# Nanobody variants against an Armatimonadota stress-response A/B barrel domain-containing protein

Target sequence: MFFHAVYFYPREDAQPGDAEALAEGCRTLASIPGLTFFSVGHAAGTPREVVDNSYAVALLTAFADTAGHDVYQDHPVHLAFIAANKHLWSRVQVYDSIVE

Starting nanobody, numbered sequentially: DVQLVESGGGLVQPGGSLRLSCAASGFTFSDYIMSWFRQAPGKEREFIGAISGKTGAAYYADSEKGRFTISRDNSKNTLYLQMNSLRPEDTAVYYCAADREGSLKGDYGYDYWGQGTLVTVSS

Co-folded model of the target and the binder:
């Protein structure tokens, strides 16, 4: 199983509603075939110092294998998402992991 | 070296139309997503829309306006913005921007920026 975890960080000049607009954009990705898990969320705000609460949107996805992830990365819906929404984030942090 | 040069700005009356161009060089134009932004005096830079090099699909930040159309001509390495029914609030410096398709980095998500062209809408 391949997990693809993406955390989108807000811009310094972010406006009210920008995080929800980005989350709505992320939800369009749910239609891409090959997803075995899909979720869109925000920082939970738990207080431990090691918790990063500074991101705006978490996009958590999973695939059966690396090939499923590669199809997702090149899918027209994924490219459309990036084109429509990339202006909303300052940076993106990605963690890709394999689970046996 | 990458260059983006906007042109076609100027003074236009309310209700008028204007077509902006962005000439691109220094990269394979069809591999890049292109975008228009604007910045009115004293305001933050505002996304207008983007157009994919691979699919030609355009995406707009404010679909209620319906007044702006983004297009590109890959044979001329040129991005266009057709603006109709212009209003005084459209007065801004207009920028084109470029980034590799699928890239997640850059300022407002874009690595390369033009110097801008001024559009003034006033009677």
């Amino acid at each position: 199983m391949f997990f693809h975890a993406v955390y989108f960080y807000p811009r310094e000049d972010a406006q009210p509603g920008d995080a929800e607009a980005l989350a709505e954009g992320c939800r369009t990705l749910a239609s891409i075939p090959g997803l075995t898990f899909f979720s869109v969320g925000h920082a939970a705000g738990t207080p431990r110092e090691v918790v990063d609460n500074s991101y705006a949107v978490a996009l958590l996805t999973a695939f059966a294998d690396t090939a499923g992830h590669d199809v997702y990365q090149d899918h027209p819906v994924h490219l459309a998402f990036i084109a429509a929404n990339k202006h909303l984030w300052s940076r993106v942090q990605v963690y890709d992991s394999i689970v046996e | 070296d990458v260059q983006l040069v906007e042109s076609g700005g100027g003074l236009v009356q309310p209700g008028g139309s204007l077509r902006l161009s962005c000439a691109a060089s220094g990269f394979t134009f069809s591999d890049y997503i292109m975008s228009w932004f604007r910045q009115a005096p004293g305001k933050e830079r505002e996304f207008i829309g983007a157009i994919s090099g691979k699919t030609g699909a355009a995406y707009y930040a404010d679909s209620e306006k319906g007044r702006f159309t983004i297009s590109r001509d890959n044979s001329k390495n040129t991005l266009y913005l057709q603006m109709n029914s212009l209003r005084p609030e459209d007065t801004a410096v207009y920028y084109c921007a470029a980034d590799r398709e699928g890239s997640l980095k850059g300022d407002y998500g874009y690595d390369y920026w033009g110097q801008g062209t001024l559009v003034t809408v006033s009677s």

All structures and binding outcomes here were predicted by computation, and none was measured in an assay.

## CDR3 around target K86

Round 1 made the CDR3 edit G109F in the starting nanobody, which served as the template (the best design so far), and the modelled interface deteriorated. G109 had hydrogen-bonded to target K86 through its backbone. The variant could not be placed reliably, so the fate of that bond was unclear.

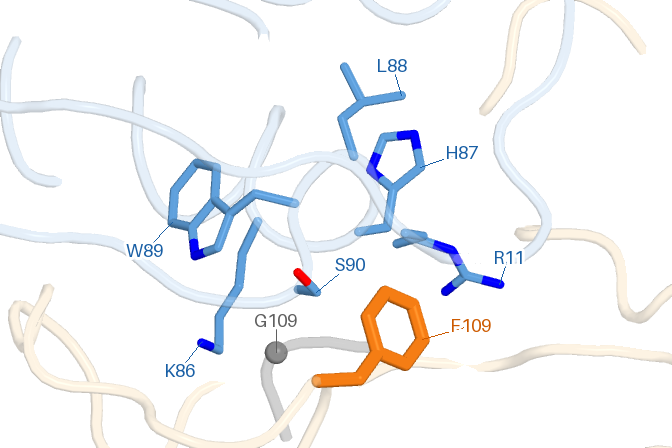
G109F near target K86, H87 and W89, with the old side chain gray, the new one orange and target residues blue. Dashes in these pictures mark polar contacts in a single prediction; the discussion ignores those that don't recur across predictions.

Round 2 tried Y110A, next along CDR3, which came out far behind in the prediction. Y110 had rested against target K86, and the alanine variant had no dependable pose. An aromatic ring can cover the hydrocarbon stem of a lysine, which a methyl group was probably too small to do.

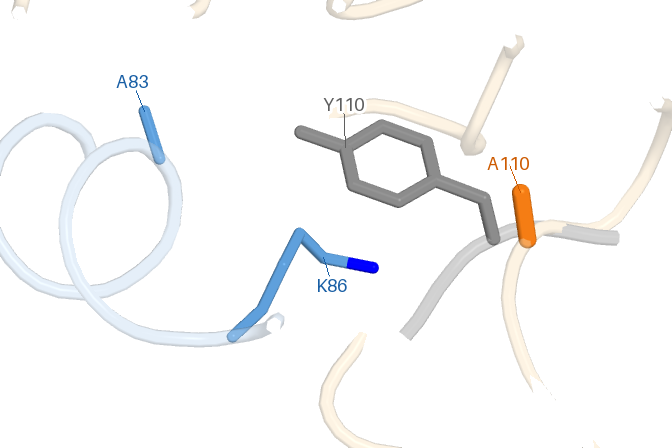
Y110A laid onto the template's pose, beside target A83 and K86.

Round 3 combined D107A and G109Q in CDR3, and the modelled interface improved greatly. D107 had only grazed target R11, whereas A107 packed against target R11 and H87 and formed backbone-to-backbone hydrogen bonds with target K86 and W89. Q109 gave up the glycine's bond to K86 and merely brushed target S90, while binder L104 stopped packing on W89.

A small, uncharged residue at 107 may have let the two backbones pair, although neither edit was tested alone. Both were carried forward in the new template.

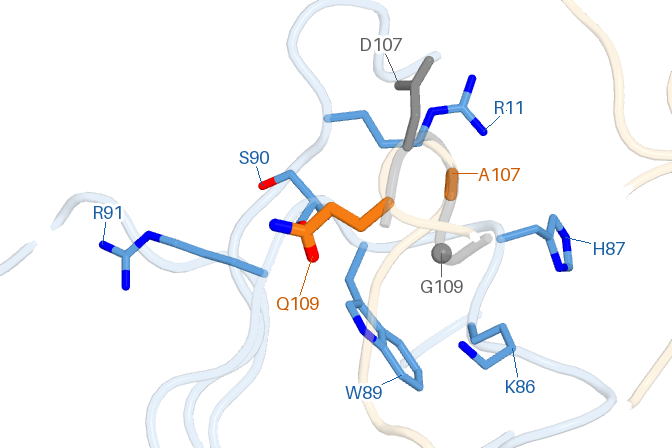
D107A and G109Q near target R11, K86, H87, W89 and S90, with the old binder laid onto the new pose.

## The loops facing the target helix

Round 4 introduced G102A in CDR3 and came out behind in the prediction. Like glycine, alanine hardly reached target L79 and I82. Binder E101 gained packing on L79, but target D13 lost both its packing with binder E44 and its hydrogen bond with binder Y108. These distant changes suggested that the added methyl shifted how the binder sat.

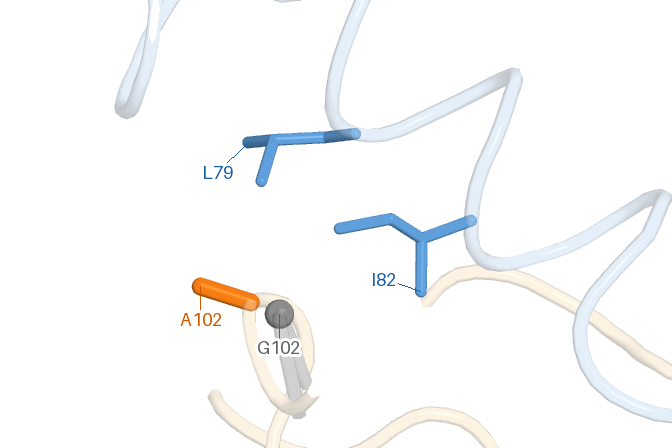
G102A beside target L79 and I82.

In round 5, the CDR1 edit I33V left the modelled interface essentially unchanged. Both side chains packed against target A83, so isoleucine's extra carbon apparently added little. The template kept I33.

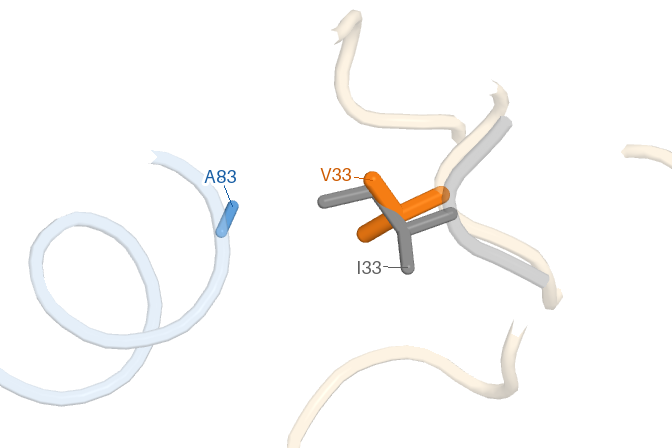
I33V beside target A83.

Round 6 paired Y59E in CDR2 with S103N in CDR3, and the modelled interface deteriorated sharply. Y59 had lain across target A80, A83 and A84, and the backbone of S103 had bonded to target K86. No reliable pose emerged. A charged glutamate seemed a poor cover for three alanines, but the asparagine may also have contributed.

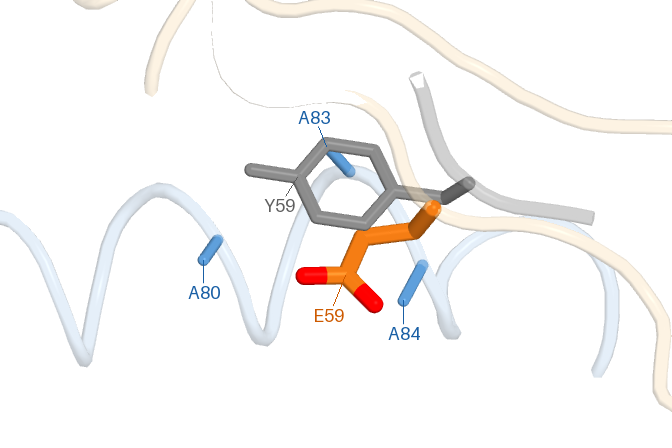
Y59E beside target A80, A83 and A84.

## CDR3 beside target R11, W89 and S90

With G106S and Y108N, round 7 came out far behind in the prediction. S106 packed on target W89 and S90 and hydrogen-bonded to the S90 backbone, and binder L104 regained its packing on W89. However, binder A107 lost both backbone bonds, and N108 kept neither the tyrosine's packing on target R11 nor its bond to target D13. The new contacts apparently mattered less than those lost.

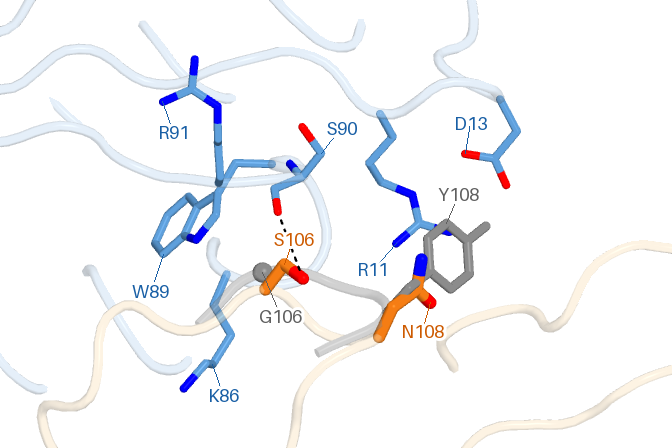
G106S and Y108N among target R11, D13, W89 and S90.

Round 8 made the edits A107S and Q109F, and the modelled interface deteriorated greatly. S107 kept alanine's contacts and added a hydrogen bond to the backbone of target H87, while F109, like glutamine, only skimmed target S90. The contacts did not explain the loss.

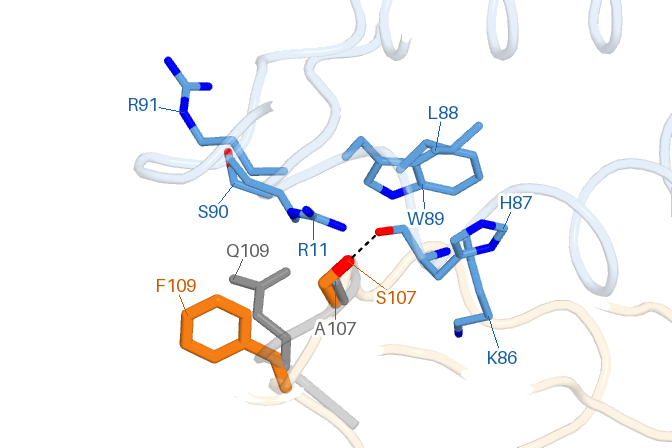
A107S and Q109F near target R11, K86, H87, W89 and S90.

G106I, in round 9, fell far behind the template in the prediction. Glycine had made only glancing contact with target K86, W89 and S90, and the variant had no trustworthy placement. A branched side chain may have been incompatible with the loop's shape just before binder A107.

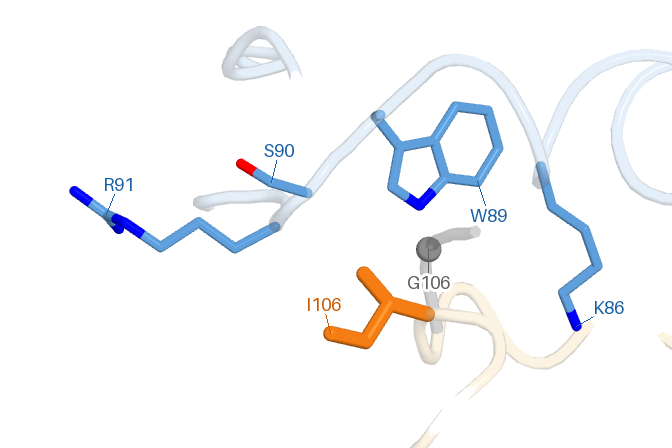
G106I beside target K86, W89 and S90.

## CDR3 along target L79, I82 and K86

Round 10 tested G102V, and the modelled interface deteriorated steeply. Valine came no closer to packing on target L79 and I82 than glycine had, although binder I33 gained contact with target K86. Taken with G102A, this suggested that the loop needed glycine's backbone freedom, which valine restricts more than alanine does.

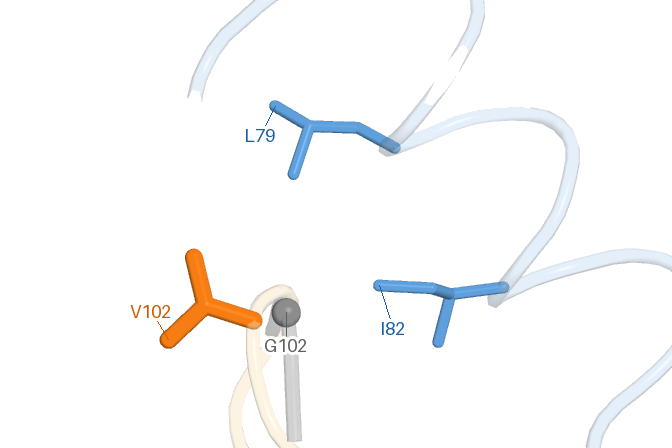
G102V beside target L79 and I82.

Round 11 combined G102R with L104V and came out behind in the prediction. R102 reached target D74 to form a salt bridge. V104 preserved leucine's packing on target I82 and V92 and its backbone bond to target W89. The new charge pair seemingly did not make up for losing glycine, shortening leucine, or both.

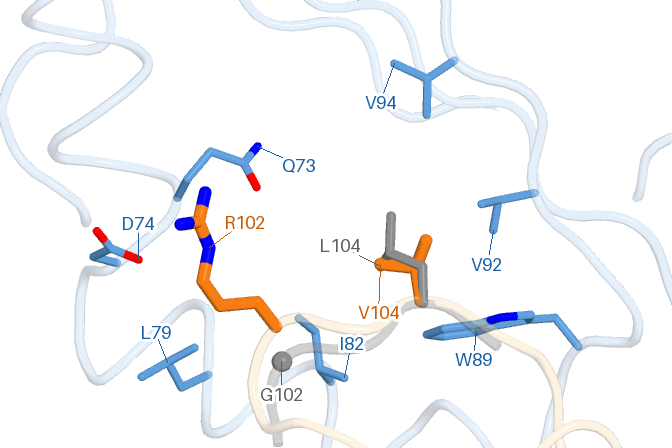
G102R and L104V among target D74, I82, W89 and V92.

In round 12, D99W and S103W made the modelled interface deteriorate severely. Both original residues had engaged target K86, D99 through a salt bridge and S103 through its backbone. The variant could not be positioned with confidence. Removing the lysine's charge partner was a plausible cause, as was the bulk of two tryptophans.

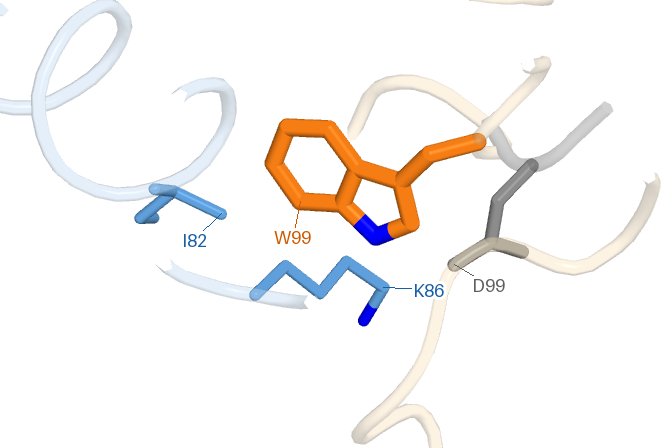
D99W beside target I82 and K86.

## CDR3 at the paired backbones and target D13

Round 13 joined S103Y to A107D, and the pair came out far behind in the prediction. S103 had bonded to target K86, and A107 had paired with the target backbone at K86 and W89. No credible pose remained. The result fitted the idea that aspartate suited 107 poorly, but the accompanying tyrosine prevented a clean test.

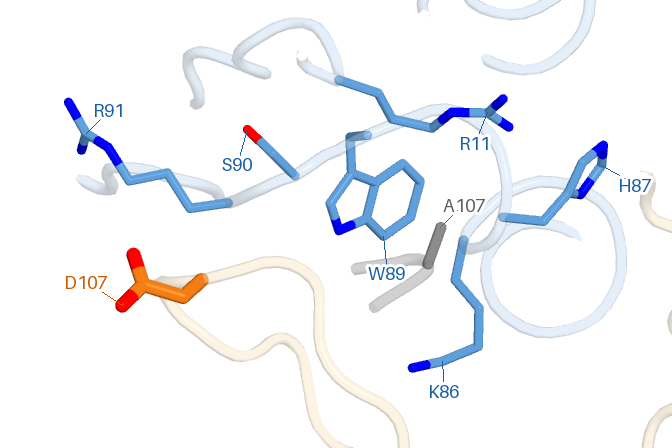
A107D laid onto the template's pose, near target R11, K86, H87 and W89.

Round 14 tried G106A alone, and the modelled interface deteriorated greatly. Alanine packed on target W89 and S90, but binder A107 lost its backbone bond to W89 and binder Y108 lost its bond to target D13. As in round 7, new packing at 106 came with poorer pairing next door, suggesting that even a methyl group displaced the loop.

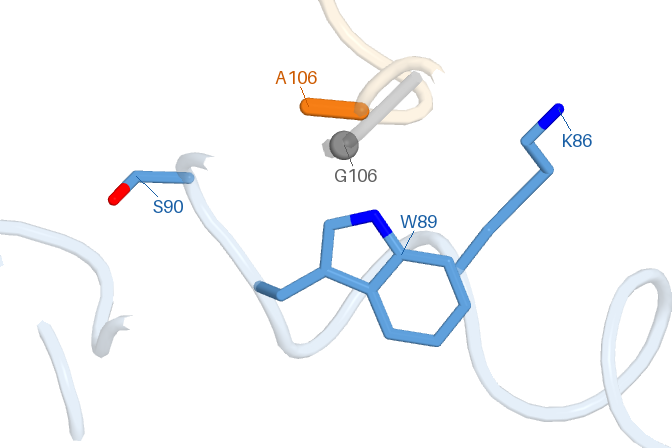
G106A beside target K86, W89 and S90.

## The helix face and its edges

Round 15 put Y59W in CDR2 and G102M in CDR3, and the variant landed far behind in the prediction. W59 covered target A80, A83 and A84 as tyrosine had, while M102 packed against target Q73. Earlier rounds made the loss of G102 a likely cause, without clearing the tryptophan.

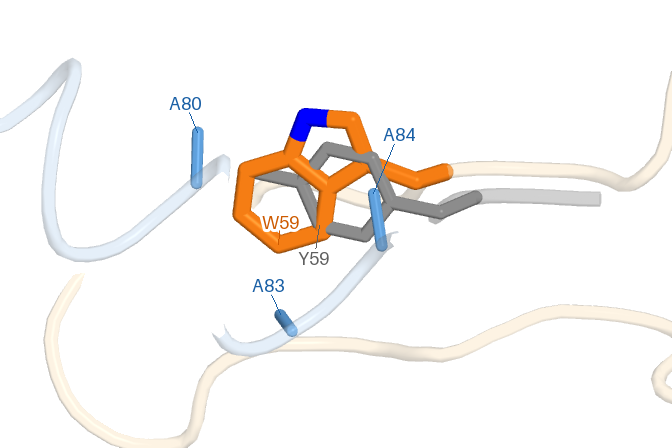
Y59W beside target A80, A83 and A84.

With the CDR3 edit Y108V in round 16, the modelled interface deteriorated. Tyrosine had packed on target R11 and hydrogen-bonded to target D13, whereas valine held no consistent contact. It presumably lacked both the reach and the polar group to engage this target loop.

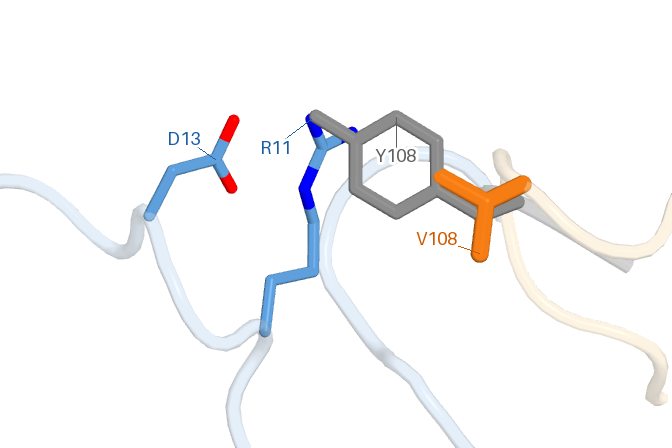
Y108V beside target R11 and D13.

Round 17 made the CDR1 edit I33L, which came out ahead in the prediction and joined the template. Leucine packed on target A83 just as isoleucine had, so the contacts did not explain the gain. Leucine branches farther from the backbone than isoleucine or valine, which may have given a better fit against the helix.

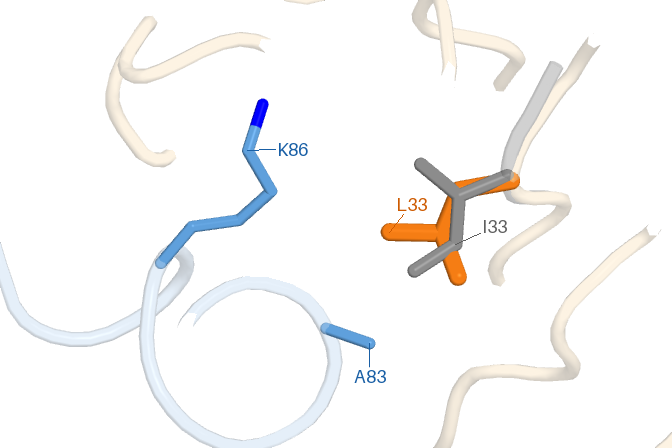
I33L beside target A83 and K86.

Round 18 brought G102W and L104Y into CDR3, and the modelled interface deteriorated sharply. Y104 retained leucine's contacts, added packing on target H78 and hydrogen-bonded to target Q73 and H78. W102 scarcely touched target L79 and I82. Losing the glycine may again have outweighed any added contacts, though the tyrosine's own effect was unknown.

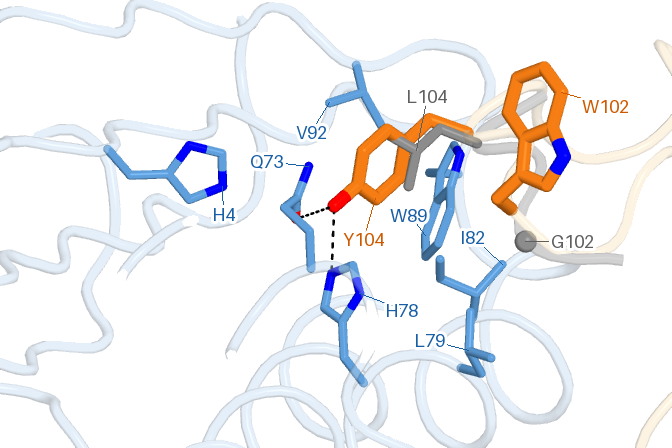
G102W and L104Y among target Q73, H78, L79, I82 and V92.

Round 19 paired L33V in CDR1 with Y59W in CDR2 and came out behind in the prediction. Both positions kept their contacts with the target's helical alanines, and binder D99 gained packing on target K86. Since valine had matched isoleucine and leucine had beaten it, L33V alone could have accounted for the drop.

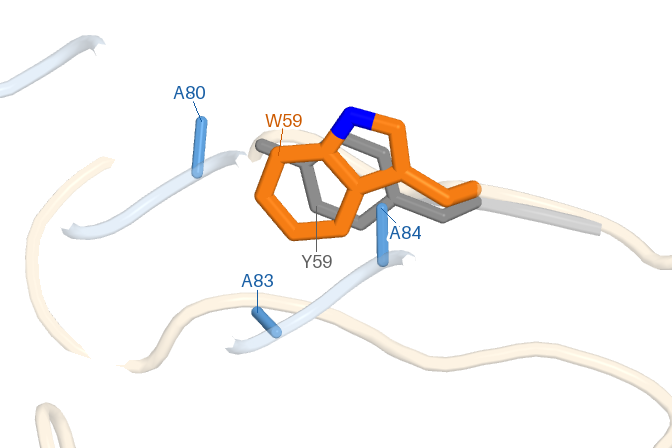
Y59W against target A80, A83 and A84.

## The whole interface

The best design carried I33L, D107A and G109Q. It came out far ahead of the starting nanobody in the prediction, and its interface was modelled with moderate confidence.

Its sequence: DVQLVESGGGLVQPGGSLRLSCAASGFTFSDYLMSWFRQAPGKEREFIGAISGKTGAAYYADSEKGRFTISRDNSKNTLYLQMNSLRPEDTAVYYCAADREGSLKGAYQYDYWGQGTLVTVSS

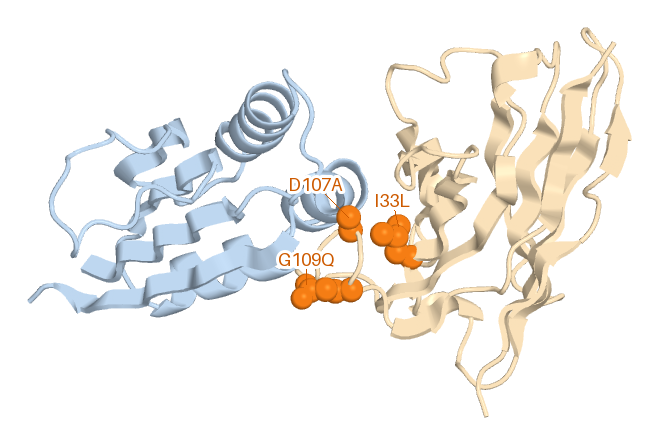
The final complex, with the target pale blue, the binder pale orange and the side chains from I33L, D107A and G109Q as orange spheres.

The predictions favored a binder whose CDR3 surrounded target K86, with an acidic D99 for the charge, an aromatic Y110 for packing, and backbone bonds from S103, K105 and A107. Alanine at binder 107, introduced together with Q109, suited the close approach to target H87 and W89. Binder Y108 supplied a long, polar-tipped side chain for target D13.

For packing, they favored leucine at binder 33 against target A83. The best design also kept an aromatic Y59 over the helical alanines, a hydrophobic L104 on target I82 and V92, and framework F47 on target H87.

They disfavored replacing binder G102 or G106, since every variant that did so fell behind, even when it gained contacts. Shrinking Y108 or Y110 was also costly, as were paired edits that put an acid at 59 or 107 or a large aromatic at 99 or 103. Preserving the shape and backbone bonds of CDR3 appeared to matter more to predicted binding than adding side-chain contacts.